Designing a minibinder against Cas2

A protein surface that mixes aromatic rings with charged groups poses a chemical problem: a binder has to cover the rings without depriving the nearby charges of water or a partner. This site on the bacterial CRISPR-associated protein Cas2 was such a surface, with phenylalanines and a tyrosine among acidic, basic and small polar residues.

Target sequence: MALYFLSYDLRNNRDYQKLYDELKSFGAIQVLESTWCFKRVNTSIAALRDYFKGFIDKDDGLLIDESVGWATYNSNNTPNNLP

Starting binder, 69 residues: NNVHSPEILEIYRESFQVKKQRLQASGSPEDRDLFQTFAPRYARVLRENGDDAGADAVEAEAREVLAAQ

A model of the two together, with the target as the first chain:
């Protein structure tokens, strides 16, 4: 089981609900306005990047990071609340 | 036949199952729309990998699930 952070820059004025719903189906929780975290087994950051880029526009930004540790300040959530 | 790795295909498969289970539990218009929209995406990915039979099976299952609502 590894912890991942996913961060995005959504650069278009449109409905990105499919991205949010996909994150929710992963059991992801929103840590900051543009940053989510989730846990997953048997996957890679490259596979996660390639999967999630299918839910955003070509000019949007995406970062996948496998966490070795985290610290938050005044965040909406933390990885401690992951199921 | 190698456009999408097996690892990515497994992610699609799990997401399909989660969305199906949510719709079967809730019956809500929101969950129906999410499932109905996602299923063609999964079928397309399978076809892009040359798995036409898998894509046909996904589409058939989606029709059955949507009809049962």

The binder's first helix lay across target F26, A47 and Y51 and reached target E22 and R40, while its second helix met target D21 and F55. All structures and binding effects described here were computed from modelled interfaces, not measured. Each variant was made from the best design so far.

1. E7T and Y12A, both in the first helix, moved predicted binding downward. Binder E7 had hydrogen-bonded to target S44 and rested against T43 and A47, while binder Y12 had leaned on target Y51. The variant could not be placed reliably on the target. Shortening both side chains may have removed support, but their effects could not be separated.

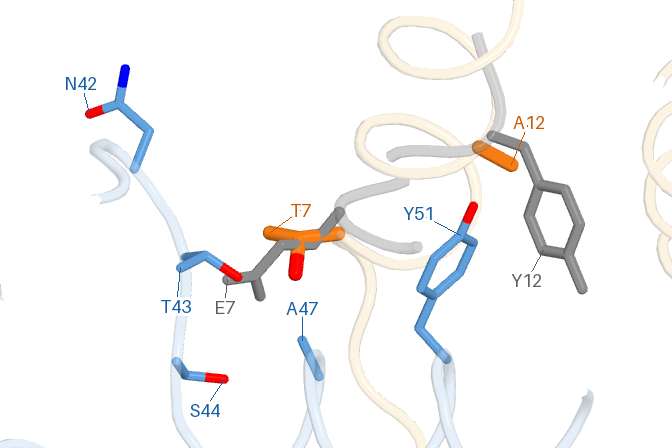
E7T and Y12A near target T43, S44, A47 and Y51, with old side chains in gray, new ones in orange and target residues in blue. The close-ups each come from a single predicted structure, whose polar contacts are dashed; the description keeps to bonds found in a majority of the models.

2. Introduced into the first helix, Y12M gave a lower predicted affinity. Methionine still touched target Y51, as tyrosine had, and binder I8 shifted from target A47 to Y51. A flexible chain was perhaps a poorer partner for that ring than another flat ring.

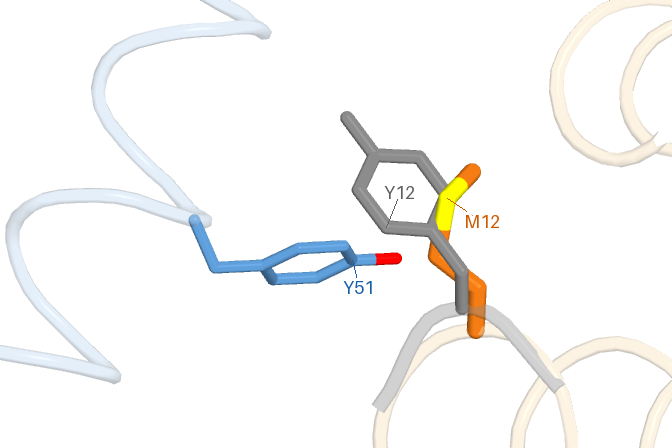
Y12M beside target Y51.

3. With I11Y in the first helix and F38N in the second, modelled binding appeared diminished. Binder I11 had sat against target F26, R40 and Y51, and binder F38 against target F55. No dependable arrangement emerged for the variant, so crowding at position 11 and lost nonpolar surface at position 38 remained only possibilities.

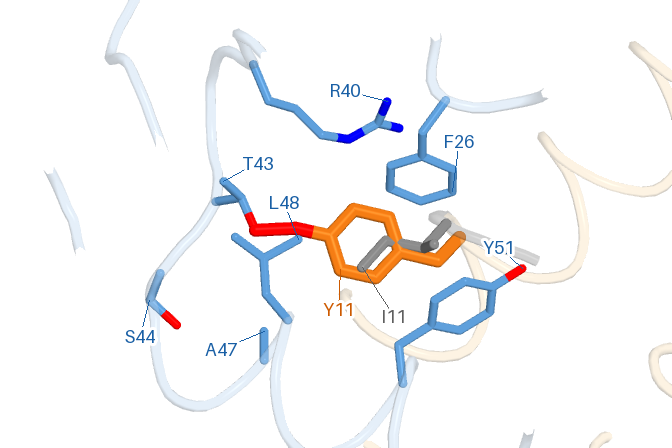
I11Y among target F26, R40, A47, L48 and Y51.

4. Judged against the best design so far, the variant with Y12F and K19L in the first helix had a predicted hold neither firmer nor looser. Binder F12 kept the contact with target Y51 and added F26, whereas binder L19 gave up lysine's salt bridge to target E22 and found no lasting partner. The binder also sat differently, making either change hard to judge, and neither was kept.

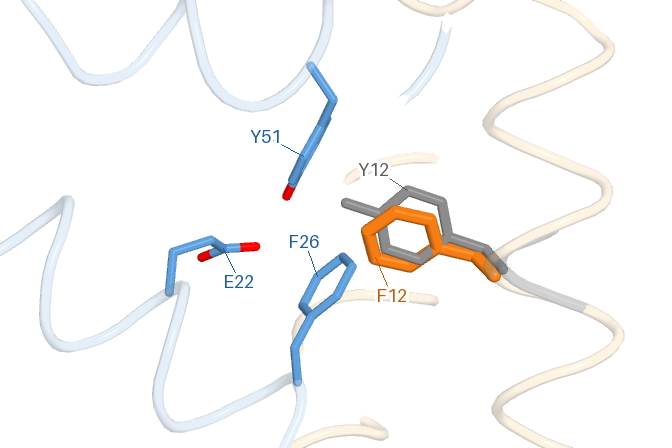
Y12F near target E22, F26 and Y51, with the old binder laid onto the new pose.

5. F38H, in the second helix, moved predicted binding in neither direction. Histidine lay against target Y51, where phenylalanine had met F55. Binder I8 and S15 also gained contact with target Y51, and binder I11 with target L48, but binder E7 loosened its ties to target S44 and A47. Gains and losses may have cancelled, and the starting design stayed.

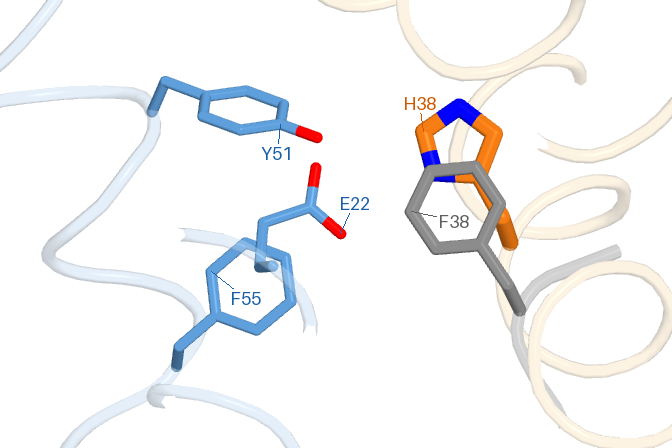
F38H among target E22, Y51 and F55.

6. Placed in the first helix, S15M improved the predicted affinity and was carried forward. Serine had hydrogen-bonded to target E22. Methionine instead lay against target S25 and F26, while binder F38 gained contact with target E22. Covering an aromatic ring was plausibly worth more than a hydrogen bond that water could also supply.

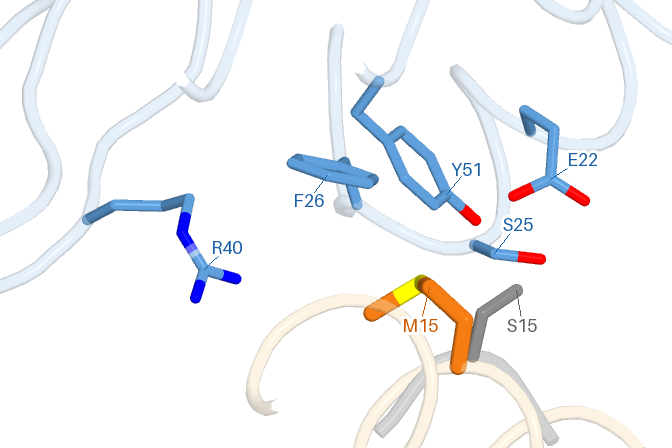
S15M among target E22, S25, F26, R40 and Y51.

7. In the presence of V18I, computed binding appeared unaffected. This first-helix valine had rested against target S25, which the larger isoleucine only grazed. The extra carbon seemed to find nothing useful to cover, and valine stayed.

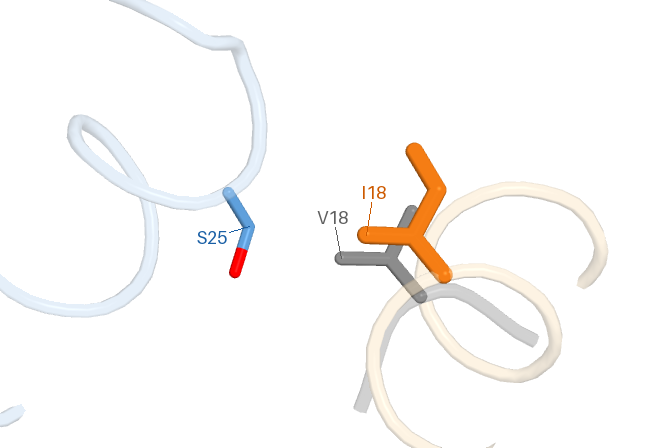
V18I beside target S25.

8. Compared with the best design so far, the E14H and F38Y variant was predicted to hold about equally well, and was not kept. In the first helix, H14 replaced a salt bridge to target R40 with a hydrogen bond. In the second, Y38 met target K18 and F55 in place of E22. New first-helix packing against target L48 and Y51 may have offset binder E7's lost contacts with target S44 and A47.

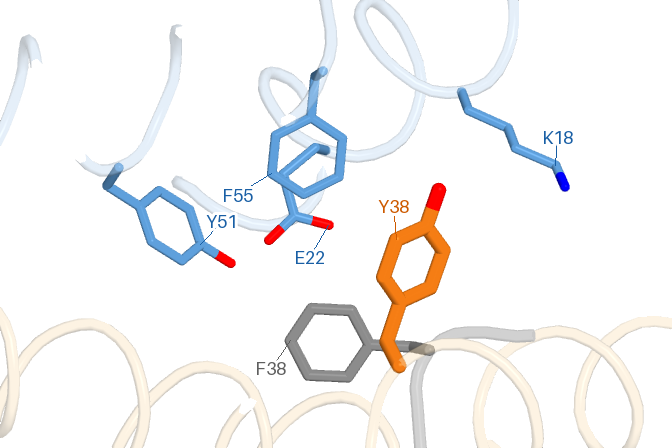
F38Y among target K18, E22, Y51 and F55.

9. E14R, in the first helix, sent predicted binding downward. The salt bridge to target R40 gave way to a positive charge beside that same arginine, so repulsion was a likely cause. Binder E7 also lost its bond to the backbone of target S44, and binder F38 its contact with target E22.

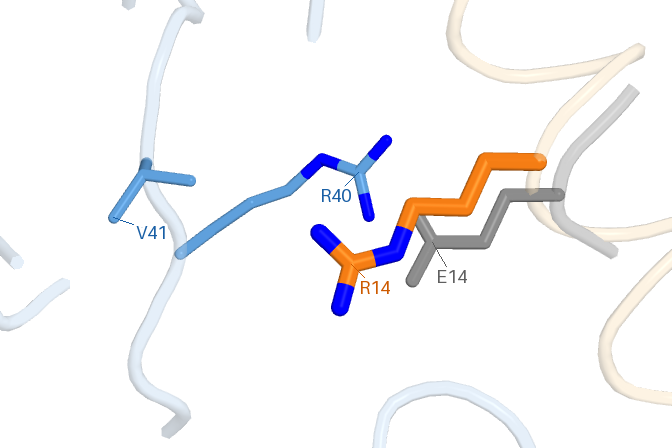
E14R near target R40 and V41.

10. Introduced together into the first helix, I11L and M15K severely compromised the predicted affinity. Leucine retained isoleucine's contacts with target F26, A47 and Y51 and added R40. Lysine hydrogen-bonded to target S25 but brought a charge against F26 and Y51, close to the positive R40. That looked costly, although neither change was tested alone. Binder E7 also lost its bonds to target S44, and a new salt bridge from binder D33 to target K18 did not make up the difference.

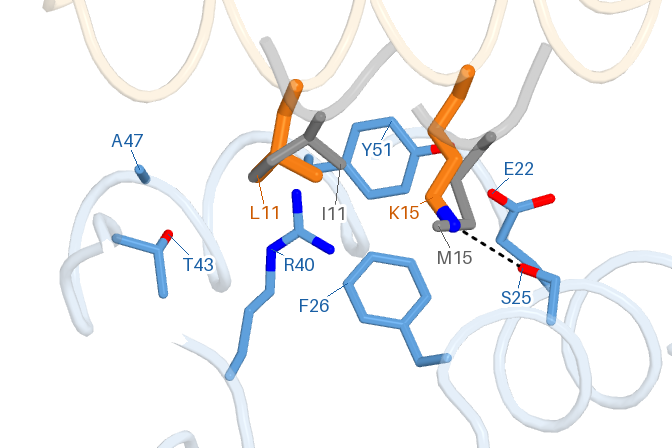
I11L and M15K among target S25, F26, R40, A47 and Y51.

11. With K19L and R22K in the first helix, modelled binding appeared greatly diminished. Binder K19 had formed a salt bridge with target E22 and a hydrogen bond with S25, and leucine merely brushed them. Binder K22 gained a hydrogen bond to target S25, which arginine had hardly reached. The lost salt bridge was the likelier cause. K19L had been tolerated in variant 4, but alongside Y12F, before S15M and in a different pose.

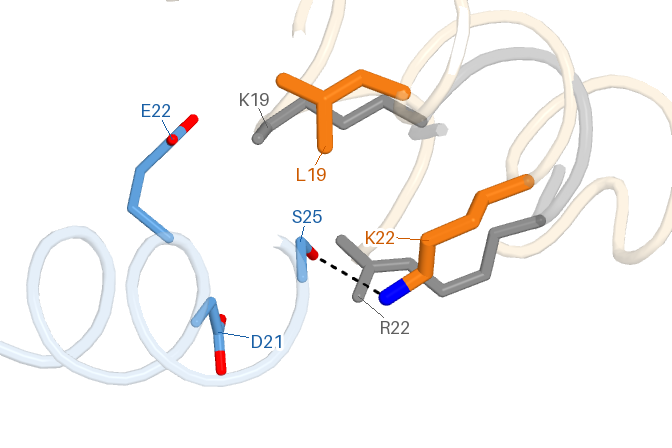
K19L and R22K near target D21, E22 and S25.

12. Set against the best design so far, the R41L variant's predicted hold was much the same. This second-helix arginine had touched target F55 and hydrogen-bonded to the backbone of G54, while lying near the like-charged target K18. Leucine kept only the F55 contact. Shedding a bond and a repulsion together may have been an even trade, and arginine stayed.

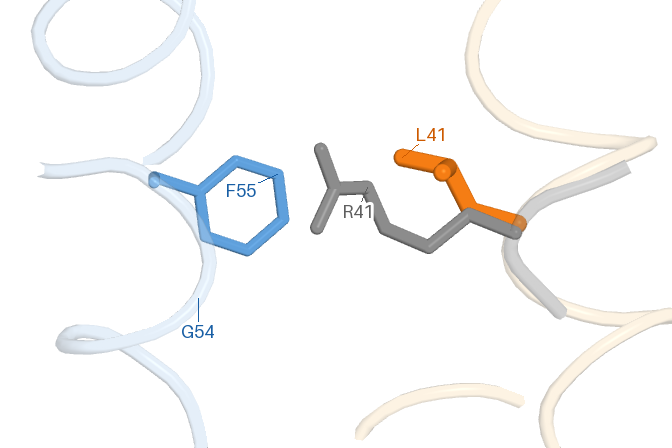
R41L beside target G54 and F55.

13. For Y12F with F38D, the direction of predicted binding was downward. First-helix F12 still met target Y51, but second-helix D38 put a negative charge near target E22, where a neutral ring had rested. Binder E7 also let go of target S44 and A47, though contacts formed elsewhere along its helix. Repulsion was a reasonable explanation, but the pair did not isolate it.

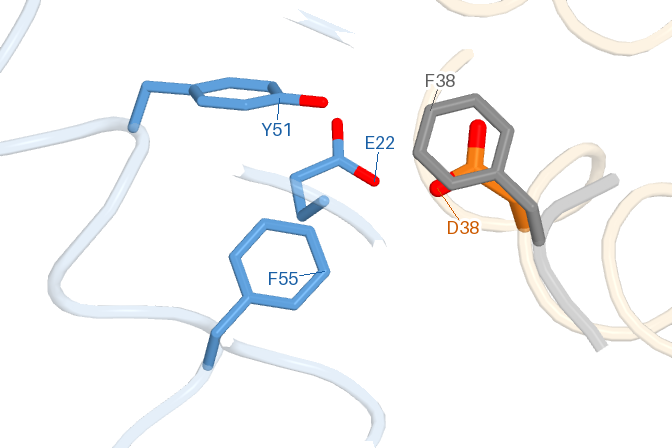
F38D near target E22, Y51 and F55.

14. Introduced into the binder, N2L and T37S gave a better predicted affinity, and both were carried forward. Position 2, in a loop, had no stable contact with the target before or after. In the second helix, threonine had skimmed target K18, and serine made no persistent contact. The contacts did not explain this gain.

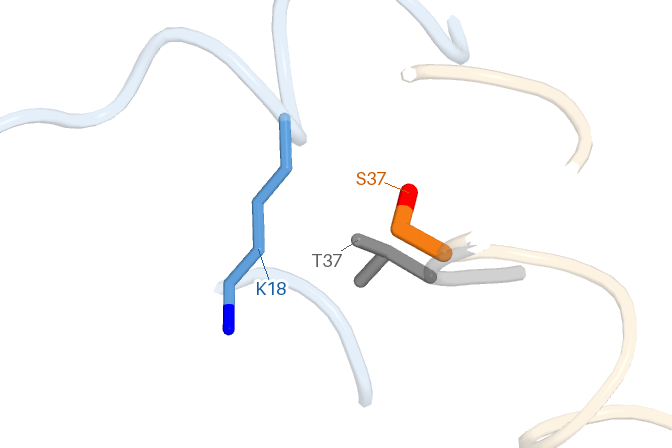
T37S near target K18.

15. In the presence of I8V, computed binding appeared greatly enhanced, and the change was kept. This first-helix isoleucine had touched target A47 and D50, whereas valine touched only A47. Farther along the helix, binder R22 gained a hydrogen bond to the backbone of target S25. Drawing a nonpolar group back from the aspartate may have let the helix settle better.

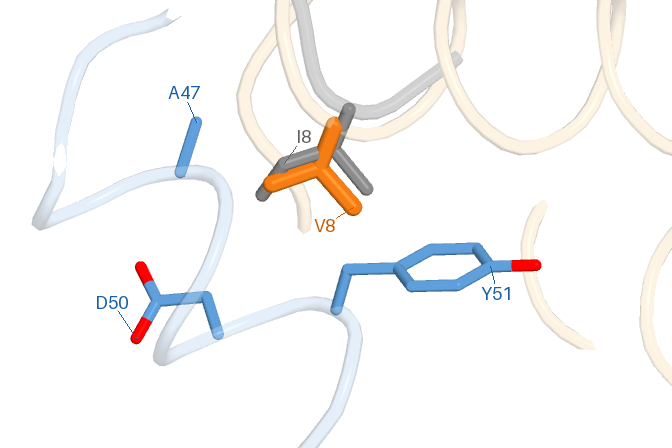
I8V near target A47, D50 and Y51.

16. Judged against this new best design so far, the V8M variant had a predicted hold neither firmer nor looser, so valine stayed. Methionine reached beyond target A47 to D50 and Y51, and binder F38 also met target Y51, while binder E7 lost a hydrogen bond to target S44 and its contact with A47. Size or nearness to target D50 alone therefore could not explain isoleucine's poorer showing. Perhaps the flexible methionine adapted more easily.

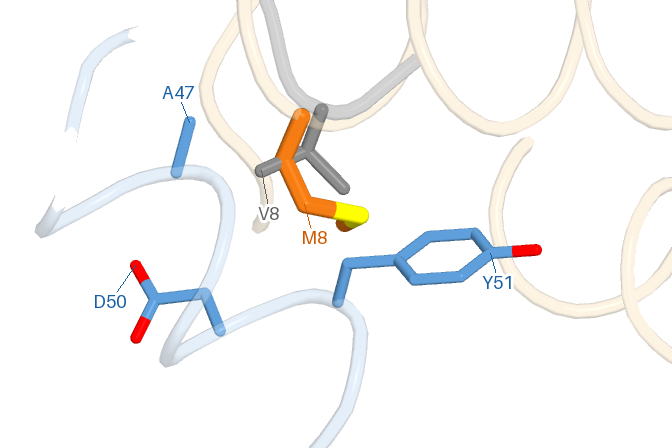
V8M near target A47, D50 and Y51.

17. K19S, in the first helix, sent predicted binding sharply downward. Serine kept neither lysine's salt bridge to target E22 nor its hydrogen bond to S25, and binder R22 lost its bond to the backbone of target S25. A polar group apparently could not serve here without lysine's reach and charge.

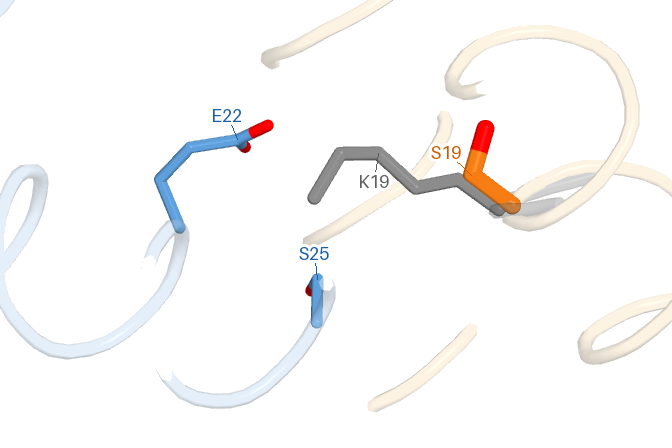
K19S near target E22 and S25.

18. Placed at the same position, K19V gave a far lower predicted affinity. Valine only grazed target S25 and offered nothing to E22. With no other contacts lost, the result supported the inference that lysine's own polar interactions mattered in this pose.

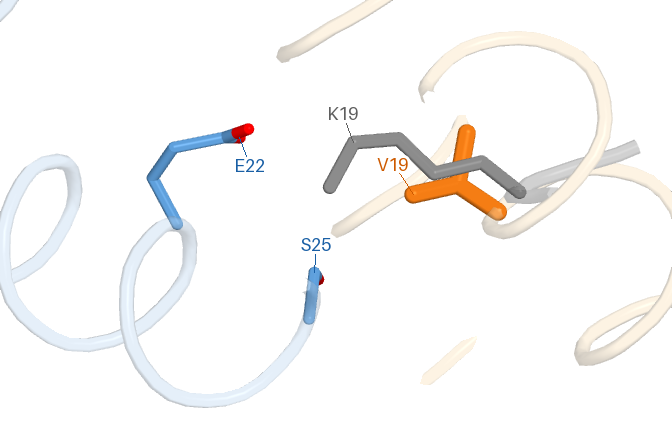
K19V near target E22 and S25.

19. With V8N in the first helix, modelled binding appeared greatly diminished. Asparagine lay against target D50 in place of A47, and binder E7 also lost touch with that alanine, although binder F38 gained target Y51. Isoleucine, valine and methionine had all covered target A47, suggesting that a polar amide was ill suited to the job.

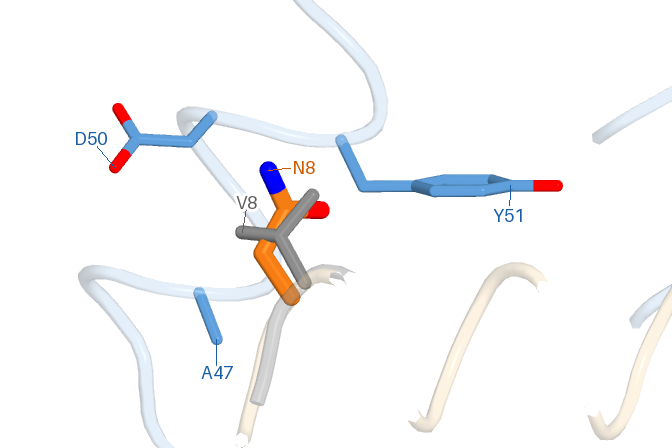
V8N near target A47, D50 and Y51.

The best design overall carried N2L, I8V, S15M and T37S. It was predicted to bind far better than the starting design, and its interface was modelled with confidence.

Final sequence: NLVHSPEVLEIYREMFQVKKQRLQASGSPEDRDLFQSFAPRYARVLRENGDDAGADAVEAEAREVLAAQ

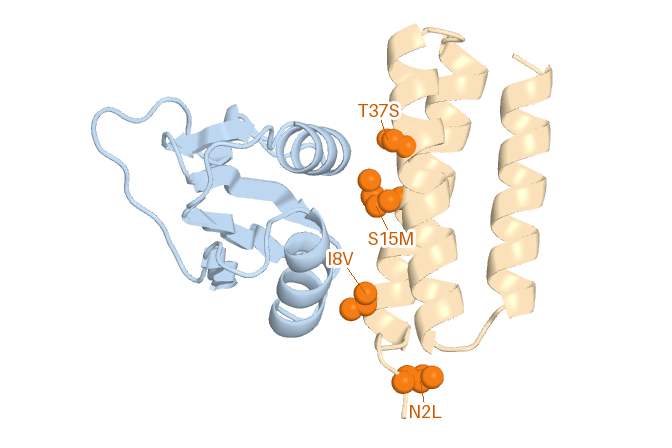
The whole final complex, with the target in pale blue, the binder in pale orange and side chains that differ from the start as orange spheres.

Against this target, the predictions favored a first helix with a nonpolar face: valine or methionine at binder position 8 over target A47, and methionine at position 15 against target S25 and F26. Between them, binder I11 covered target F26, A47 and Y51, though it was never changed alone, and an aromatic ring at binder position 12 seemed to suit target Y51 better than methionine did.

Around that face, the predictions favored complementary charges, above all binder K19 opposite target E22, and also binder E14 opposite target R40. Binder E7 and R22 added hydrogen bonds to target S44 and S25, respectively. On the second helix, binder L34 rested on target D21, position 41 accepted arginine or leucine against target F55, and position 38 tolerated other aromatic rings.

The predictions argued against a short or nonpolar replacement for binder K19 in this pose, asparagine at position 8 and arginine at position 14. On the weaker evidence of paired changes, they also argued against lysine at position 15 and a small polar or acidic side chain at position 38.